# Substitutions in an antibody Fv against an Agromyces DUF2255 family protein

The target was a DUF2255 family protein from Agromyces: MATDDDLTEFLRVTDVVRIVTTTRDGRTIATPIWAVDVDGASFIRSEYGHDAKWFRRATRNPGVGFETPAGIRAVELQVIDGADPLEAAVDEALRAKYGHRRASLAAMLTPLAHGTTQRVVPLGRPL

The starting Fv, numbered sequentially along each chain, was: VH: QVQLVQSGAEVKKPGSSVKVSCKASGYSFSRSAIEWVRQAPGQGLEWMGIIYPSNGHTDYNQRFKGRVTITADESTSTAYMELSSLRSEDTAVYYCARNSVVNGILDVLWGQGTLVTVSS VL: DIVMTQTPLSLSVTPGQPASISCRSSQSLLDSYGPMSLHWYLQKPGQSPQLLIYEVSNRYSGVPDRFSGSGSGTDFTLKISRVEAEDVGVYYCMQIFEGLATFGQGTKLEIK

The two are predicted to dock like this:
């Protein structure tokens, strides 16, 4: 039915995506965020850094996914090395996708936001 | 009190350069882009370019074709616009502006403007 | 380069009457990634520009509801349902597409 390529394409073309994260007591919360594509891989950031509630849930608790028309798709989030050239590529992807939203874009390009860059790895299953 | 305060008026000769400063206060400088807009006397607004202070990335209006350089100094929360090879048609009021979204609310801020007069 | 063309360039309105200003782009502002970045500014005499409408139809904070924006693609309109003396100034549309911005040439609104 839905594939990893379907989720990756959805995250690439969709303006605002909804990350689904799980509280310690098992409730799910959907949060609007941005996502970009770099060479067929999906990336996300927190403009408020590590202190954003959705980011804390996503990195502390199991059960992370994205809402799609085909349902909530499970993912794993992977930290990238802060000195990785990929950070600059993510910056460029953010500018290309969200340059018309420059009032919000600038906050995504700060060292605070860089420290939260995550690769999105589809798990091939519903959440 | 959130504000952008620009440097004072300048009188320049043709062929010289001008560098206008825009000092931000009351907000996190690095979280917002700074844009530059000019207005010649009796004329409309003309967008010049933008800088994202955190990584120094800029985009420029091609009509200025390498004559404009926009920079930012995070340590002083100040953006600069330098226009080189000045001509009389560069006489204008130069504005800096910042648009930001905080907690989902758009906040728009303009500097007071800087008159640059280019005359022989 | 996207060219933004405003009509009319000058407008004289009796207080209490409606006003309408058109802005047309030389190419479509439709974007696969969300709302169109088309904005309206007012510059009152002797002042810096101030935002009225952002993303086609959203009123900026503190802007009276007699101001409204609409449009899509290449054609956009700012309407003032009842012009007041404080509305005098020059109105500009502005677009952002692929990181670059351009203003329309402006529409001067006067009270007659």
């Amino acid at each position: 039915m839905a594939t990893d390529d379907d989720l990756t394409e959805f995250l690439r073309v969709t303006d605002v995506v909804r990350i689904v994260t799980t509280t310690r007591d098992g409730r799910t919360i959907a949060t609007p965020i941005w996502a970009v594509d770099v060479d067929g891989a999906s990336f996300i950031r927190s403009e408020y850094g590590h202190d954003a509630k959705w980011f804390r849930r996503a990195t502390r608790n199991p059960g992370v996914g994205f809402e799609t028309p085909a349902g909530i798709r499970a993912v794993e989030l992977q930290v990238i090395d802060g000195a990785d050239p990929l950070e600059a590529a993510v910056d460029e992807a953010l500018r290309a996708k969200y340059g018309h939203r420059r009032a919000s874009l600038a906050a995504m390009l700060t060292p605070l936001a860089h420290g939260t860059t995550q690769r999105v790895v589809p798990l091939g299953r519903p959440l | 009190q959130v504000q952008l305060v620009q440097s004072g008026a300048e009188v320049k000769k043709p062929g010289s350069s001008v560098k206008v400063s825009c000092k931000a206060s009351g907000y996190s400088f690095s979280r917002s882009a700074i844009e530059w807009v000019r207005q010649a006397p009796g004329q409309g607004l003309e967008w010049m370019g933008i800088i994202y202070p955190s990584n120094g990335h800029t985009d420029y209006n091609q009509r200025f074709k390498g004559r404009v350089t926009i920079t930012a100094d995070e340590s002083t929360s100040t953006a600069y616009m330098e226009l080189s090879s000045l001509r009389s048609e560069d006489t204008a009021v130069y504005y800096c502006a910042r648009n930001s979204v905080v907690n989902g609310i758009l906040d728009v801020l303009w500097g007071q403007g800087t008159l640059v007069t280019v005359s022989s | 380069d996207i060219v933004m063309t405003q009509t009319p360039l000058s407008l004289s309105v009796t207080p209490g009457q409606p006003a309408s200003i058109s802005c047309r782009s030389s190419q479509s502002l439709l974007d696969s990634y969300g709302p169109m970045s088309l904005h309206w500014y007012l510059q009152k005499p002797g002042q810096s520009p101030q935002l009225l409408i952002y993303e086609v139809s959203n009123r900026y904070s503190g802007v009276p509801d007699r101001f409204s924006g609409s449009g899509s693609g290449t054609d956009f309109t700012l309407k003032i349902s009842r012009v007041e003396a404080e509305d005098v100034g020059v109105y500009y549309c502005m677009q952002i597409f692929e990181g670059l911005a351009t203003f329309g040439q402006g529409t001067k609104l006067e009270i007659k």

All structures and binding changes were predicted by computer, not measured at the bench.

## Heavy-chain S54A

Heavy-chain S54A, in CDR-H2, was predicted to be beneficial and became the baseline. The serine had rested against target T110, while the alanine also reached L109, although heavy-chain R31 lost its packing against target A107. Removing the hydroxyl probably made a better partner for the leucine.

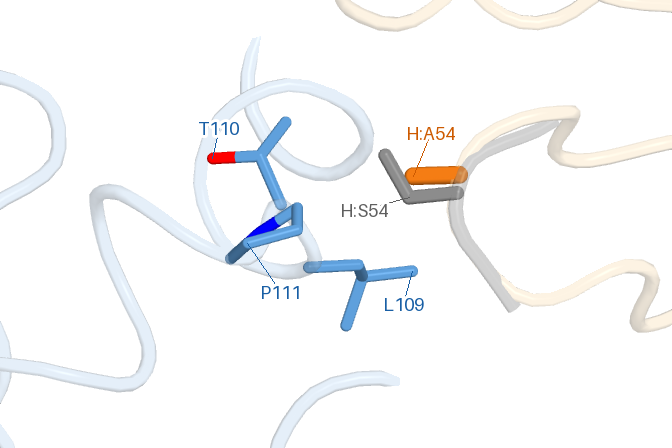
Heavy-chain S54A beside target L109, T110 and P111, with the old side chain gray, the new one orange and target residues blue. Here and below, any dashes link polar atoms that lie close in one sampled model; the text goes by what most predictions agree on, which may be fewer bonds.

## Heavy-chain N99H / light-chain M36S

Heavy-chain N99H / light-chain M36S was predicted to be neutral and was not kept. In CDR-H3, the asparagine had only grazed target A103; the histidine lay against A103 and R102 and hydrogen-bonded to the arginine. Heavy-chain A33 and V101 gained contacts too, but heavy-chain E35 lost its packing against R102, and light-chain G99 its backbone hydrogen bond to it. Gains and losses may have cancelled. Light-chain position 36, in CDR-L1, made no consistent contact either way.

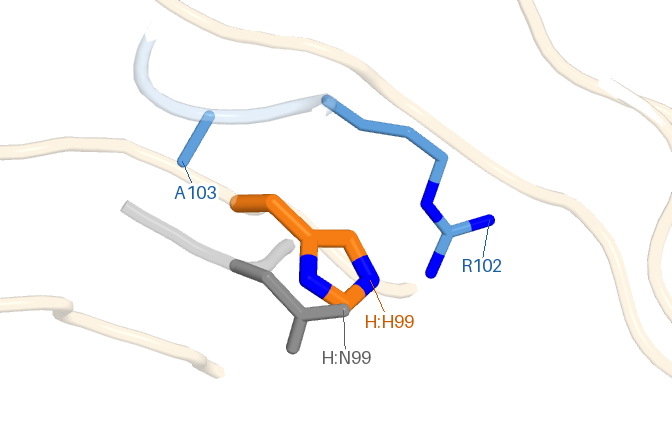
Heavy-chain N99H beside target R102 and A103.

## Heavy-chain N99H / light-chain L100P

Paired instead with light-chain L100P, heavy-chain N99H was expected to give a far weaker binder. The CDR-L3 leucine had only brushed target R102, and the mutant could not be placed reliably, so contacts offered no explanation. Since the histidine had been tolerated in the previous pair, a proline-induced change in the loop seemed plausible.

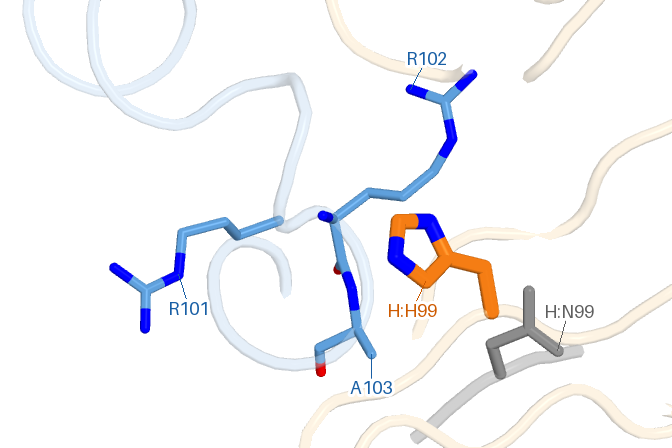
Heavy-chain N99H, overlaid on the baseline pose, with target R101, R102 and A103.

## Heavy-chain E35Y / light-chain I96M

The heavy-chain E35Y / light-chain I96M mutant was predicted to bind much more weakly, and its binding orientation was uncertain. In the baseline, heavy-chain E35 formed a salt bridge with target R102, while light-chain I96 lay against target H100 and R102. Replacing the acid with a bulky ring and reshaping the nonpolar side chain probably disrupted the arginine's pocket, though neither effect was isolated.

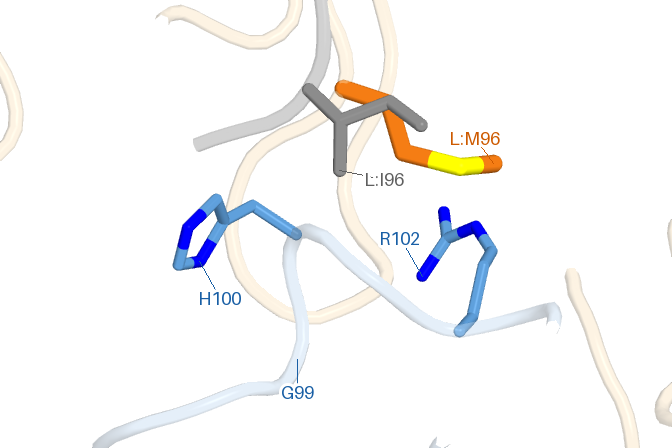
Light-chain I96M, overlaid on the baseline pose, with target G99, H100 and R102.

## Heavy-chain S30L / light-chain M36S

Heavy-chain S30L / light-chain M36S was predicted to bind more tightly, and both substitutions joined the baseline. The CDR-H1 serine had skimmed target A106 and T110, and leucine added only a glancing contact with P111. Light-chain position 36 still had no steady partner. Elsewhere, heavy-chain A33 and N99 settled against target R102, and N99 against A103 as well. The benefit may therefore have been indirect, and could not be assigned to either substitution.

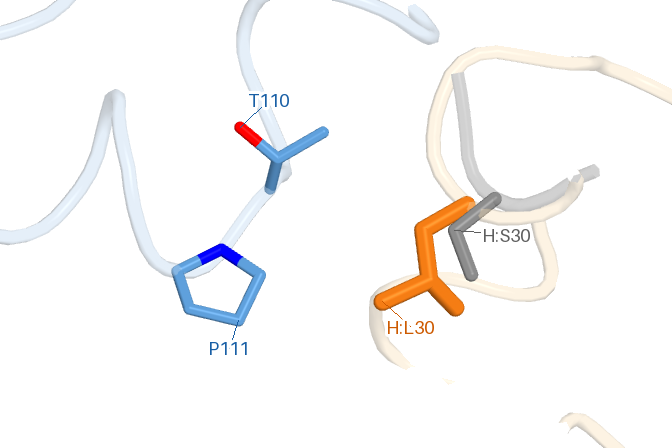
Heavy-chain S30L beside target T110 and P111.

## Heavy-chain I50W/V101W

Heavy-chain I50W/V101W was predicted to be strongly deleterious. I50 in CDR-H2 had flanked target R102, and V101 in CDR-H3 had met target A103. No dependable complex emerged for the mutant, perhaps because two indole rings were too much to fit against this end of the target helix.

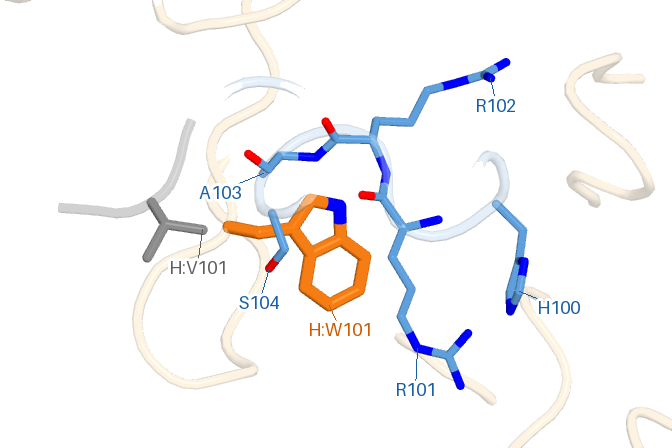
Heavy-chain V101W, overlaid on the baseline pose, with target H100 through S104.

## Heavy-chain L30R/Y52L

Much weaker binding was predicted for heavy-chain L30R/Y52L, whose position on the target was left unresolved. L30 had been peripheral, whereas Y52 in CDR-H2 had covered target L105, A106 and L109. Losing the broad ring over that hydrophobic patch seemed the likelier cause, but the new charge may have contributed.

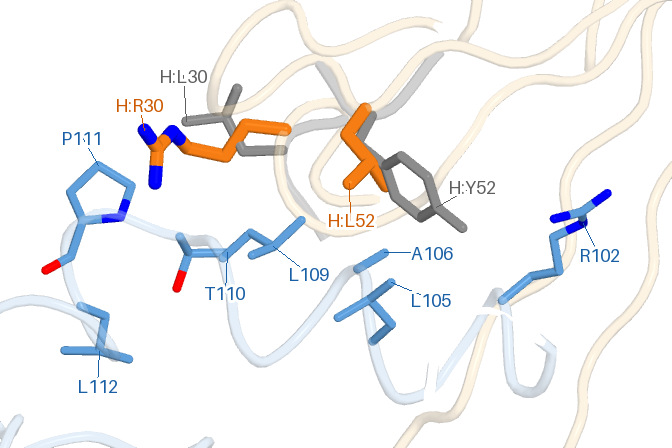
Heavy-chain L30R/Y52L, overlaid on the baseline pose, with target residues including L105, A106, L109 and T110.

## Heavy-chain A33Y / light-chain Y33S

Heavy-chain A33Y / light-chain Y33S was expected to be a much weaker binder. The new heavy-chain tyrosine kept the contact with target R102 and added A103, but heavy-chain E35 and N99 lost their packing there, suggesting crowding. The old light-chain tyrosine had spanned target V13, D15 and K97, of which serine retained only D15. New polar links, from light-chain D31 to target R101 and light-chain S32 to target D15, apparently did not compensate.

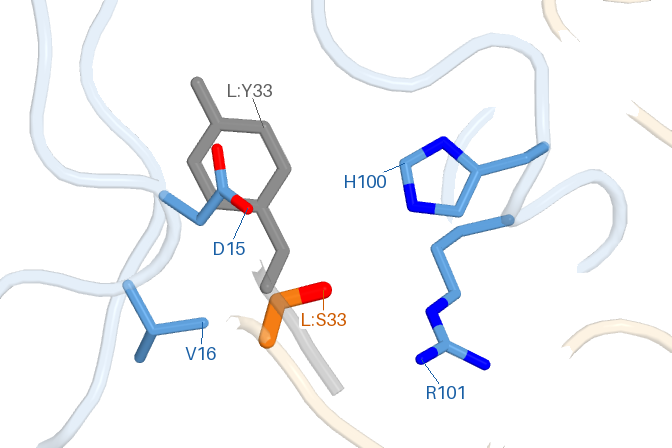
Light-chain Y33S, with the baseline binder overlaid on the mutant pose, near target D15, V16, H100 and R101.

## Heavy-chain D59I/L106F

The prediction for heavy-chain D59I/L106F was strongly deleterious. Isoleucine in CDR-H2 gave up the aspartate's salt bridge to target R95. Phenylalanine in CDR-H3 met target A103 more fully than leucine had, but heavy-chain A33 and E35 lost packing against target R102. Either the missing charge pair or the disturbed pocket could have been responsible.

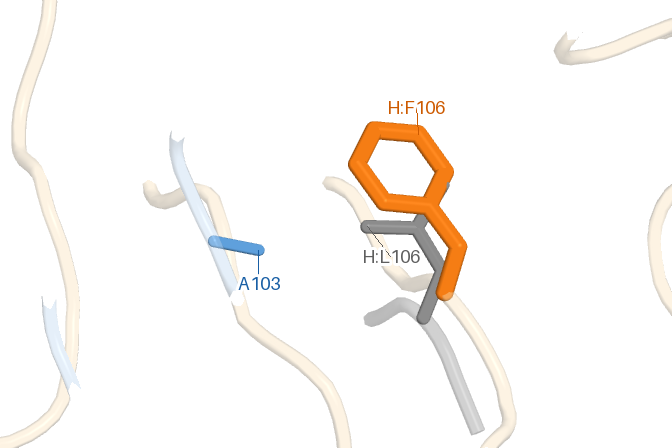
Heavy-chain L106F beside target A103.

## Light-chain L100P

Alone, light-chain L100P was predicted to bind more weakly. Only a marginal contact with target R102 disappeared, which hardly explained the result. Proline restricts the backbone and lacks an amide hydrogen, so it may have altered CDR-L3, both here and in the earlier double mutant.

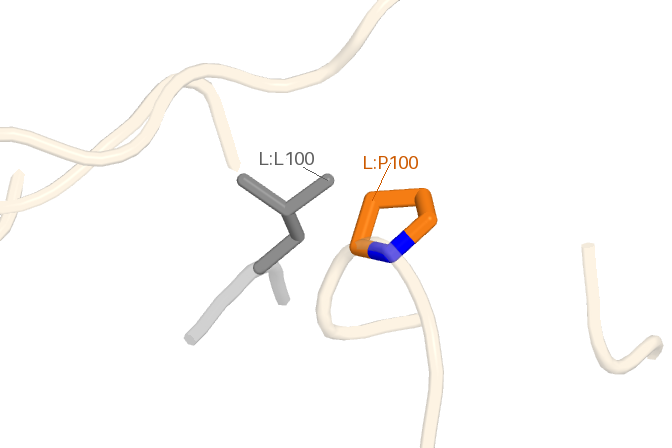
Light-chain L100P, with no target residue near enough to be drawn.

## Light-chain L30E/D31N

Light-chain L30E/D31N was expected to be a stronger binder and became the baseline. Position 30 had no stable target contact before or after, and N31 merely brushed target H100, to which D31 had hydrogen-bonded. Farther along CDR-L1, however, the backbones of Y33 and G34 gained hydrogen bonds to target H100 and D15, respectively. Heavy-chain E35 lost packing against target R102 but kept its salt bridge. The pair may have helped the loop seat better.

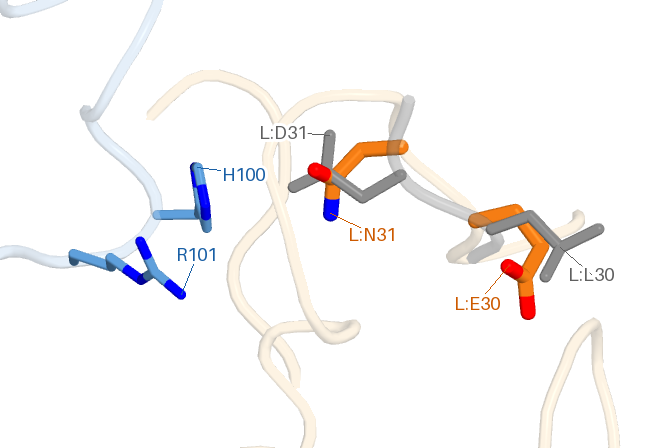
Light-chain L30E/D31N near target H100 and R101.

## Heavy-chain Y52E/N103G

Heavy-chain Y52E/N103G was predicted to bind far more weakly. Glutamate traded the tyrosine's contacts with target R102, L105, A106 and L109 for a salt bridge to R95. In CDR-H3, glycine made a backbone hydrogen bond to target Y48, which asparagine had scarcely reached. Heavy-chain A54 lost target L109, and heavy-chain A33 and N99 lost interactions with R102. As with Y52L, the outcome suggested that the hydrophobic patch needed the ring, although neither substitution was tested alone.

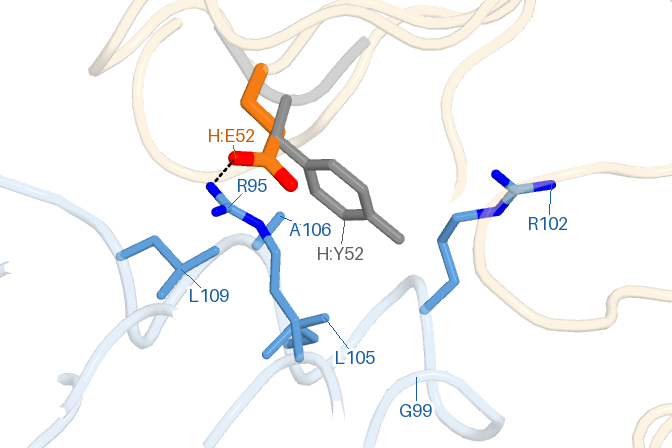
Heavy-chain Y52E with target R95, G99, R102, L105, A106 and L109.

## Heavy-chain N99D / light-chain Y33D

Heavy-chain N99D / light-chain Y33D was predicted to be deleterious. Heavy-chain D99 turned a hydrogen bond with target R102 into a salt bridge. Light-chain D33 stayed against target D15 and hydrogen-bonded to its backbone, but lost V13, K97 and H100, while light-chain G34 lost its bond to D15. The CDR-L1 losses probably outweighed any gain at the arginine.

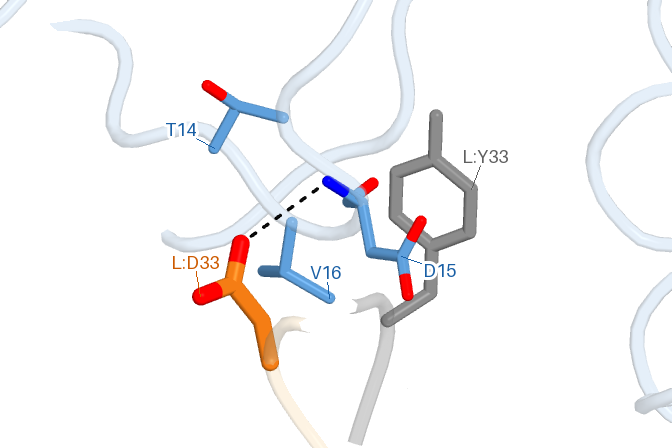
Light-chain Y33D, with the baseline binder overlaid on the mutant pose, near target T14, D15 and V16.

## Heavy-chain E35Q

Heavy-chain E35Q was expected to be a far weaker binder, and no trustworthy placement was found. Glutamine keeps nearly the shape of glutamate but cannot form its salt bridge with target R102. This single substitution therefore pointed to the charge itself, consistent with the E35Y mutant.

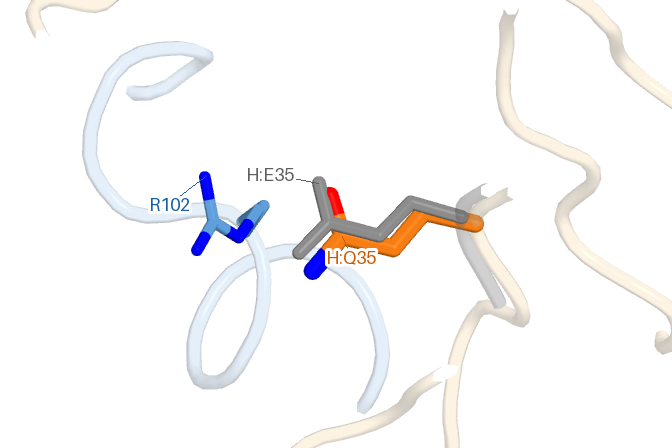
Heavy-chain E35Q, overlaid on the baseline pose, with target R102.

## The resulting design

The best design carried heavy-chain S30L/S54A and light-chain L30E/D31N/M36S, and was predicted to bind far more tightly than the starting Fv, with a confidently modelled interface.

Its sequence was: VH: QVQLVQSGAEVKKPGSSVKVSCKASGYSFLRSAIEWVRQAPGQGLEWMGIIYPANGHTDYNQRFKGRVTITADESTSTAYMELSSLRSEDTAVYYCARNSVVNGILDVLWGQGTLVTVSS VL: DIVMTQTPLSLSVTPGQPASISCRSSQSLENSYGPSSLHWYLQKPGQSPQLLIYEVSNRYSGVPDRFSGSGSGTDFTLKISRVEAEDVGVYYCMQIFEGLATFGQGTKLEIK

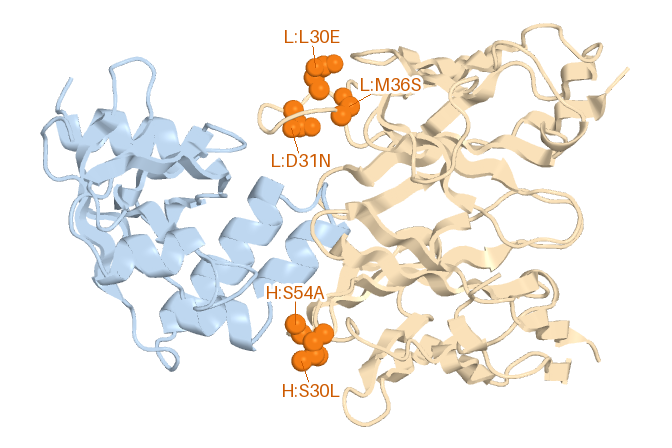
The final complex, with the target pale blue, the binder pale orange and the substituted side chains as orange spheres.

## What this target wanted

The predictions favored a pocket around target R102, with an acid at heavy-chain 35, a hydrogen-bonding partner at heavy-chain 99, and modest nonpolar side chains at heavy-chain 33 and 50 and light-chain 96. Along the target's L105 to T110 stretch, they favored tyrosine at heavy-chain 52 and alanine at 54. They also favored light-chain Y33 across target V13, D15 and K97, in a loop that offered backbone hydrogen bonds.

Polar pairs completed the final interface: heavy-chain R31 with target E47, heavy-chain H57 with target R95, and light-chain E55 with target R101.

The changes to avoid were neutralizing heavy-chain E35 and putting proline at light-chain 100. On the less direct evidence of double mutants, so were replacing either tyrosine, removing the heavy-chain D59 acid, and crowding target R102 and A103 with large aromatics. New salt bridges did not rescue predicted binding in mutants that had lost one of those tyrosines.